# Designing a minibinder for a Spirosoma DUF4440 domain-containing protein

Target sequence: MKTDVILDQDEVAIQQIFSQLATAWNTGDAVAFGQCLTKDCDYVTFTGQHIKGRQENQQIHHDLFNSWALKGSILHAGSEPPTIAFLSDAIALIHSTGTIQLRFQKKPPIDRLSIQTTVLIKTGDGWKVRAFHNCRVQKPGLFQRLLMAFKSK

Starting minibinder: MSLRDELSRFFSRFLDAFADDFDDDSRQEFEDFFEEMLEDADDDSDNFEKLVKLVGEFLFALAFVGQLDGEEVDPLSDFFLDFIRERRRRRR

This is the structural model for those sequences.
Amino acid sequence: MKTDVILDQDEVAIQQIFSQLATAWNTGDAVAFGQCLTKDCDYVTFTGQHIKGRQENQQIHHDLFNSWALKGSILHAGSEPPTIAFLSDAIALIHSTGTIQLRFQKKPPIDRLSIQTTVLIKTGDGWKVRAFHNCRVQKPGLFQRLLMAFKSK
Amino acid sequence: MSLRDELSRFFSRFLDAFADDFDDDSRQEFEDFFEEMLEDADDDSDNFEKLVKLVGEFLFALAFVGQLDGEEVDPLSDFFLDFIRERRRRRR
Repeated sequence: MKTDVILDQDEVAIQQIFSQLATAWNTGDAVAFGQCLTKDCDYVTFTGQHIKGRQENQQIHHDLFNSWALKGSILHAGSEPPTIAFLSDAIALIHSTGTIQLRFQKKPPIDRLSIQTTVLIKTGDGWKVRAFHNCRVQKPGLFQRLLMAFKSK
Repeated sequence: MSLRDELSRFFSRFLDAFADDFDDDSRQEFEDFFEEMLEDADDDSDNFEKLVKLVGEFLFALAFVGQLDGEEVDPLSDFFLDFIRERRRRRR
């Protein structure tokens, strides 16, 4: 009985972290983005870059949010809700999907979907992201056919 | 062929690679924006170097957020860098 109530509260708190991350992205607020992370968060980008800690993550996201390419971009959650697996009372494993819509794109690019594995831990200050790993959901596409055409012969 | 024409062909190939992300109106809007940037560029001015930097930062940011993967980024980046280096030598 108490366990079921605790899981409901923890699920709500975890959803609030993802909402805060999305709001931080969508308003270009790198400080708010960094505050969702633990101080020692391990963050692995789509290209395999390992960004170590809140401070480095905050600086990199600040630079991205102010870049010509990503200024005004919108993070869209995928159509499926995140899956949450509690590994303990204080550790959650989450899988979610999303995509980034650039300001000159009329709709979210659904063929550029990413999937994330996220580990959250419950700290004295609430749930925080301890680890994040991004990966492209990939189908053979126009880029691969064009690249093969450039390499013809 | 002019530098402007060669850069326009590069960006046309880039837009073709993203064709499914744009409808016809969005594609035209991006092409018009890019053509305005090219009209402001000089052969050997700060504007040309700003354009080159913007393209490089654009490709990096797209790769960072998973809009391009490594197999898509490396050939485009190498082609663009080789093109720019060759044109700077010819112009100077």

All structures and outcomes here are computed predictions, untested by experiment.

## R13F, F33Y and P75H

The predicted effect of these mutations on binding is favorable, and the design becomes the parent. The starting binder has no reliable placement on the target. Now its F13, in helix 1, rests against target F150, Y33 in helix 2 meets target W68, and H75 grazes target F143. Aromatic pairing may help anchor it.

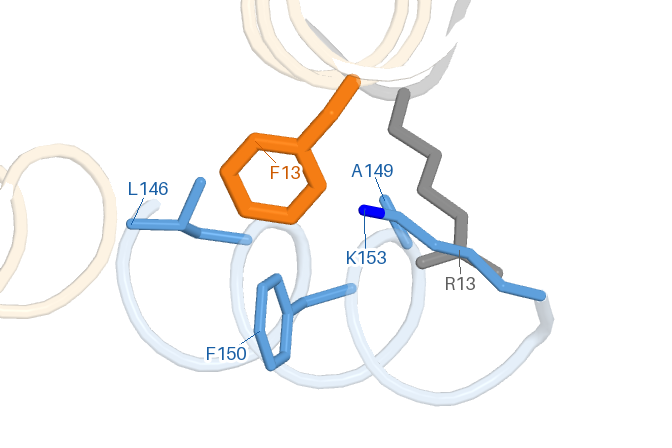
R13F near target F150 and K153, with the old side chain gray, the new one orange and target residues blue. In every panel, a dashed line is a polar contact in that particular model; the text counts only contacts that most of the models share.

## D20Y, Q67D and E71V

Relative to the parent, these mutations seem to strongly disfavor complex formation, and the modelled pose becomes uncertain. In the parent, loop residue Q67 hydrogen-bonds to target Q105 and the I100 backbone and lies against L102. Aspartate is shorter, charged and lacks a side-chain donor, so it may fit poorly.

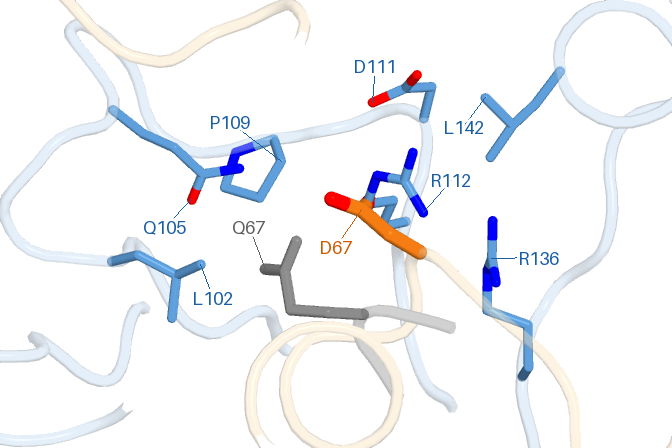
Q67D overlaid on the parent's pose, near target L102, Q105 and R112.

## A17V, F18Q and L62D

Set against the parent, this design is predicted to bind far less well, with no dependable pose. Binder F18 had leaned on target R112, and L62, in helix 3, on target L102. Polar replacements plausibly spoil that packing, especially a charge beside leucine.

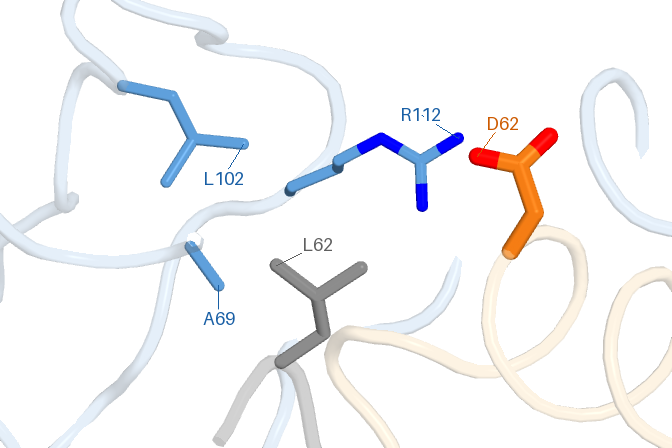
L62D overlaid on the parent's pose, near target A69, L102 and R112.

## F22W, Y33F and Q67T

The computed effect on binding is essentially nil, so the parent stays. Binder W22 adds target Q105 to its F104 contact, and F33 still meets W68. T67 keeps only a backbone hydrogen bond to target R112. Either glutamine's side-chain bonds are dispensable or gains offset their loss.

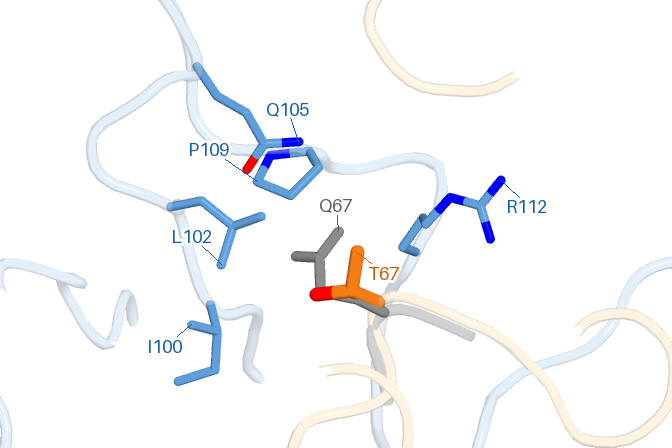
Q67T near target I100, L102, Q105 and R112.

## R9G, A17L and G66M

In the model, these mutations strongly disfavor complex formation and leave the binder's placement unresolved. Its R9 and A17 had only brushed the target, while loop residue G66 made a backbone hydrogen bond to target R136. Methionine may crowd that loop, and glycine may weaken helix 1.

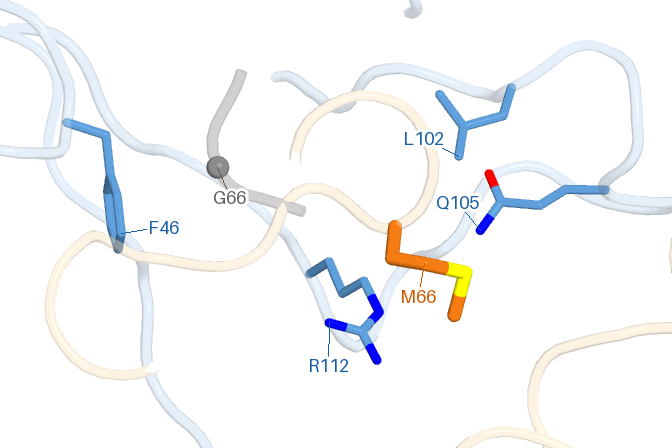
G66M overlaid on the parent's pose, near target F46 and R112.

## G66A and I84L

Predicted binding is far inferior to the parent's, and no clear pose emerges. Alanine could disturb the loop's bond to target R136, while binder I84, in helix 4, had no consistent target contact. The contacts do not reveal which mutation is responsible.

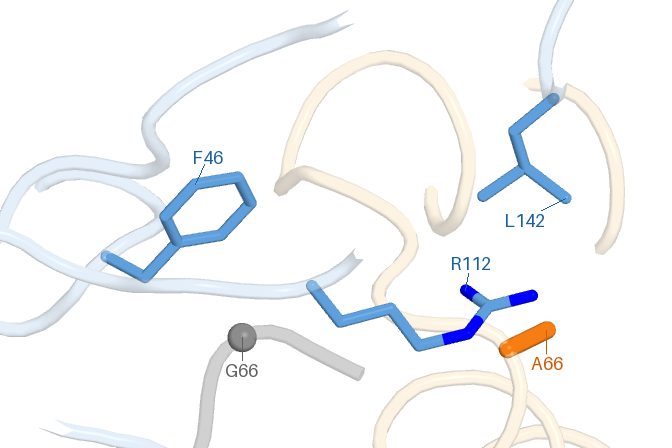
G66A overlaid on the parent's pose, near target F46 and R112.

## F58Y, F64Y and E71I

The predicted effect on binding is unfavorable, and the pose is unreliable. In helix 3, binder F58 had covered target W68 and A69, while F64 nestled among target Y43, T45, I51, I60, H61 and L64. That largely nonpolar pocket may have no room or partner for a hydroxyl.

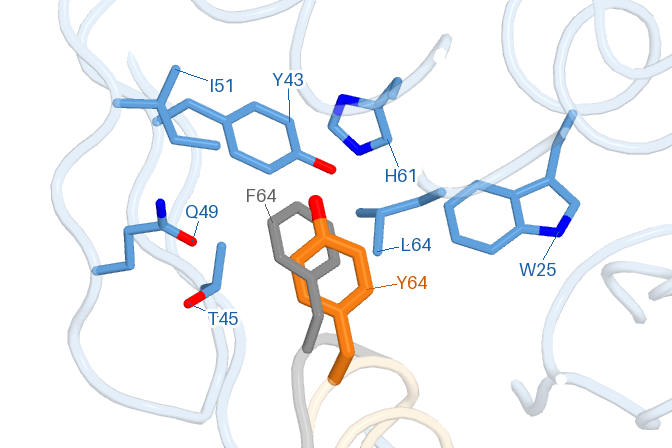
F64Y near target Y43, T45, I51, H61 and L64.

## A17L and Q67L

Together, these mutations are predicted to favor complex formation, and both carry forward. Binder L67 gives up glutamine's side-chain hydrogen bonds but presses against target I100, L102 and R112, keeping its backbone bond to R112. L17 only skims R112, and binder D21 and S26 lose contacts with target residues 104 to 106. A nonpolar side chain filling a nonpolar patch is the likelier explanation.

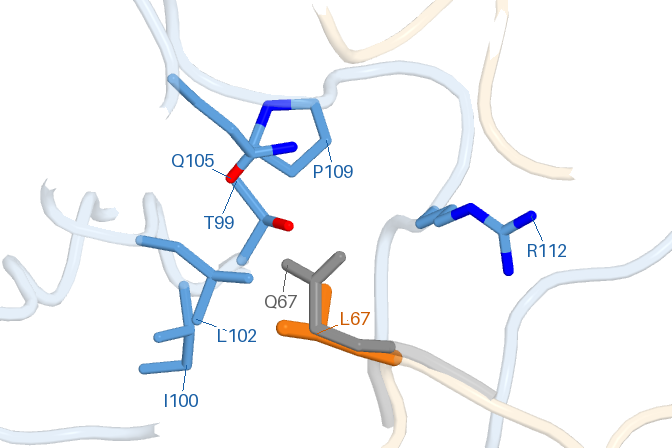
Q67L near target I100, L102 and R112.

## L68F and D69L

Against the new parent, modelled binding is inferior, with no trustworthy pose. Binder loop residue D69 had formed a salt bridge with target R136 and a hydrogen bond with Q138, and leucine can make neither. The larger F68 may also crowd target F46.

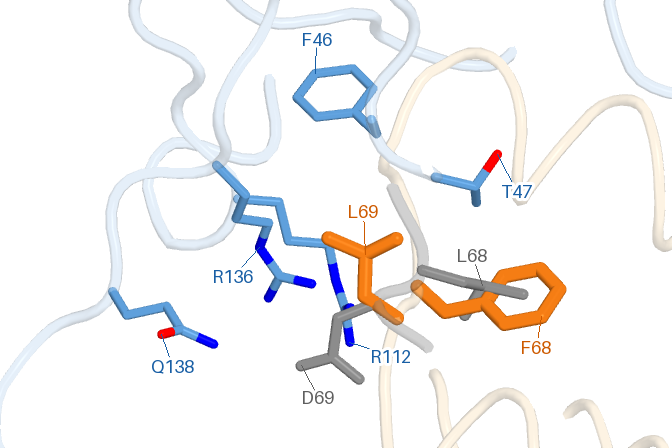
D69L and L68F near target F46, R136 and Q138.

## D20R, F30L and E72Y

These mutations have an unfavorable computed effect on binding and leave the pose in doubt. D20R removes a negative charge near target D111, which might help. However, E72Y forfeits helix 4's salt bridges to target R112 and R136, and F30L shrinks a side chain that lay against target W68 and F104.

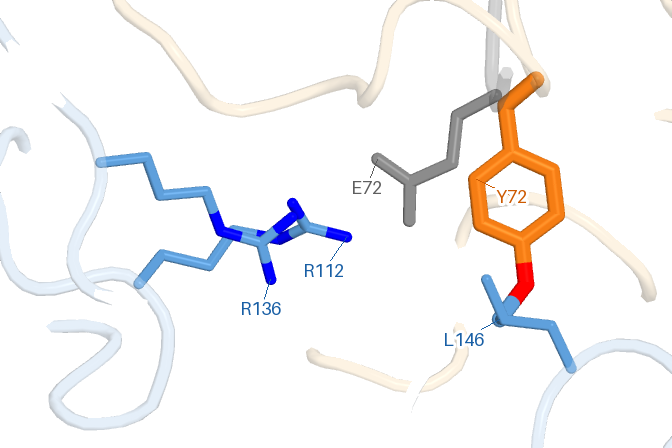
E72Y near target R112 and R136.

## F58R and F64I

This pair is predicted to strongly disfavor complex formation, and the binder finds no convincing placement. Arginine brings charge to the position facing target W68 and A69. Branched isoleucine may fill the F64 pocket less well than a flat ring does.

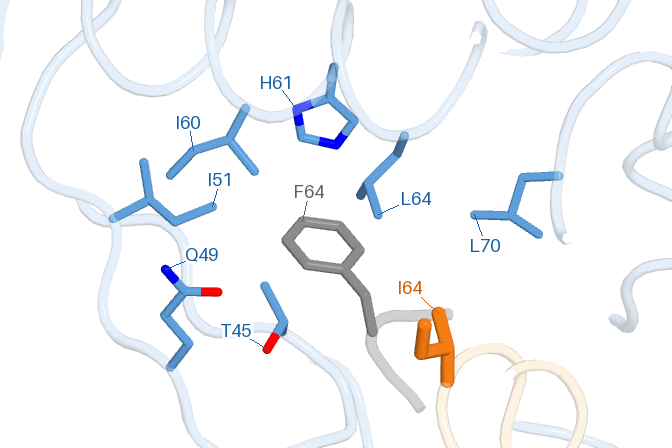
F64I near target T45, I51, I60, H61 and L64.

## D25E and F83I

Compared with the parent, predicted binding is superior, and both mutations are kept. Binder position 25, in helix 2, only grazes target K106 before and after, and position 83 makes no lasting target contact. The contacts leave this gain unexplained.

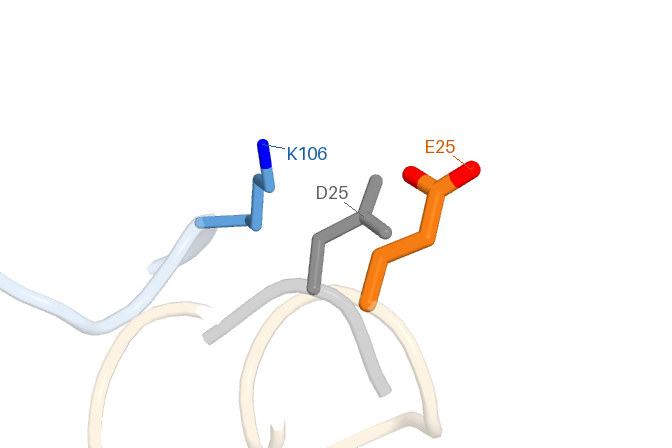
D25E near target K106.

## E25P, E29D and Y33F

The modelled effect on binding is unfavorable. Shortening binder E29 loses its salt bridge to target K106, and proline at 25 may distort helix 2. Position 33 shifts from target R103 and F104 to W68, which loses touch with binder F11 and M37. Y33F also appeared in a neutral design, so it need not be the cause.

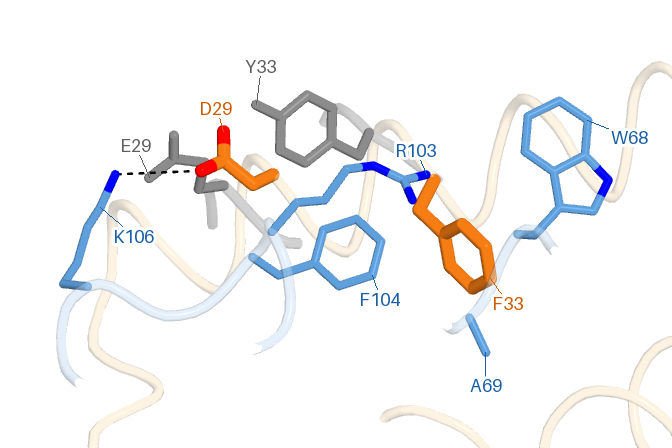
Y33F and E29D near target W68, R103, F104 and K106.

## F11Q, L54Q and F58Y

Relative to the parent, these mutations strongly disfavor the predicted complex. Both new glutamines lose touch with target W68, as does binder M37, and Y33 leaves target R103 and F104. Y58 retains its contacts, so a thinner nonpolar cover around W68 is the more plausible cause.

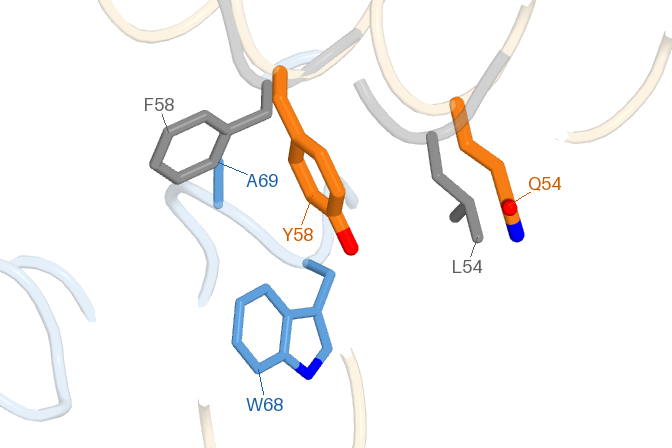
F58Y and L54Q near target W68 and A69.

## D21E, G70V and E72V

This design's computed binding is far inferior to the parent's, and its pose is undetermined. Binder D21 had paired with target R112, and E72 with both R112 and R136. Valine cannot form these salt bridges, the longer E21 may be misaligned, and V70 adds bulk near target F46.

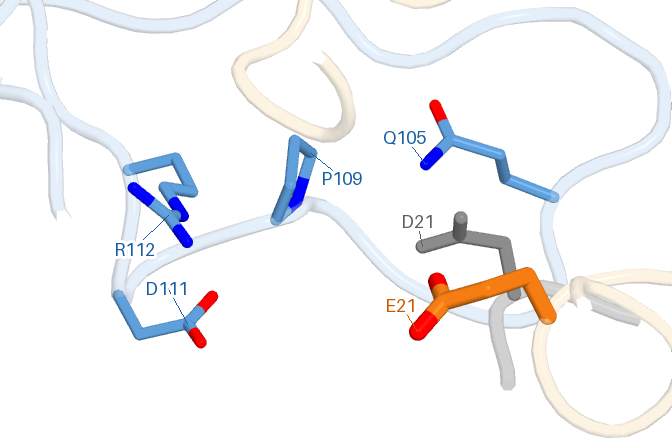
D21E near target D111 and R112.

## E29I, L59V and G66A

The predicted effect on binding is strongly favorable, and all three mutations are kept. Binder I29 trades a salt bridge for packing against target F104 and K106. A66 settles against target F46 and R136, with a backbone hydrogen bond to R136, while V59 stays off the interface. Binder F34 gains target W68, although E72 loses R136.

Closer packing may explain the gain. G66A earlier accompanied a large predicted loss, so its value may depend on the parent or on its companion mutations.

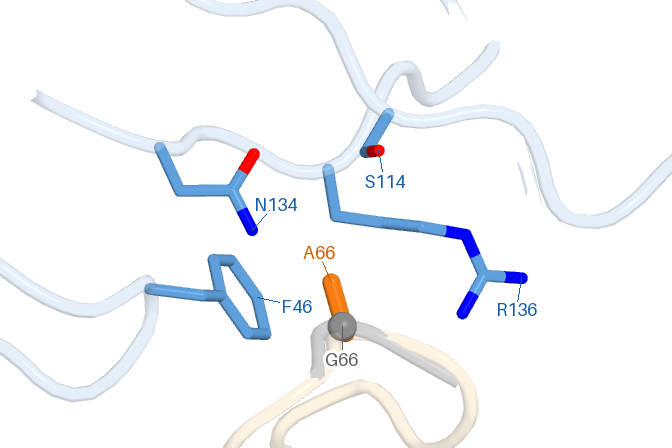
G66A near target F46 and R136.

## The resulting design

The last design is the best overall, with a confidently modelled interface and far better predicted binding than the start. It carries R13F, A17L, D25E, E29I, F33Y, L59V, G66A, Q67L, P75H and F83I.

Final sequence: MSLRDELSRFFSFFLDLFADDFDDESRQIFEDYFEEMLEDADDDSDNFEKLVKLVGEFVFALAFVALLDGEEVDHLSDFFLDIIRERRRRRR

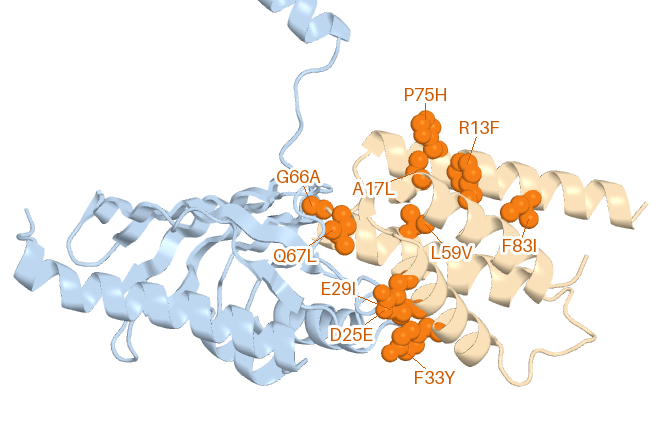
The final complex, with the target pale blue, the binder pale orange and side chains that differ from the start as orange spheres.

## What this target wants

Because mutations came in groups, preferences at single positions are inferences. The predictions favor aromatic and other nonpolar side chains around target W68 and F104, supplied by binder F11, F22, I29, F30, Y33, F34, M37 and F58. They also favor phenylalanine at binder position 64, in the pocket lined by target Y43, I51, I60 and L64, and aliphatic L62, V65 and L67 over the patch containing target I100 and L102.

Binder position 66 appears to need a small residue, with the loop backbone bonding to target R112 and R136. Acidic side chains suit the polar rim, where binder D21 and E72 pair with target R112, E25 with K106, and D69 with Q138.

The predictions argue against polar replacements for binder F11, F18, F58 or L62, reshaping F64, adding bulk at 66 or 70, and removing the acids at 69 and 72.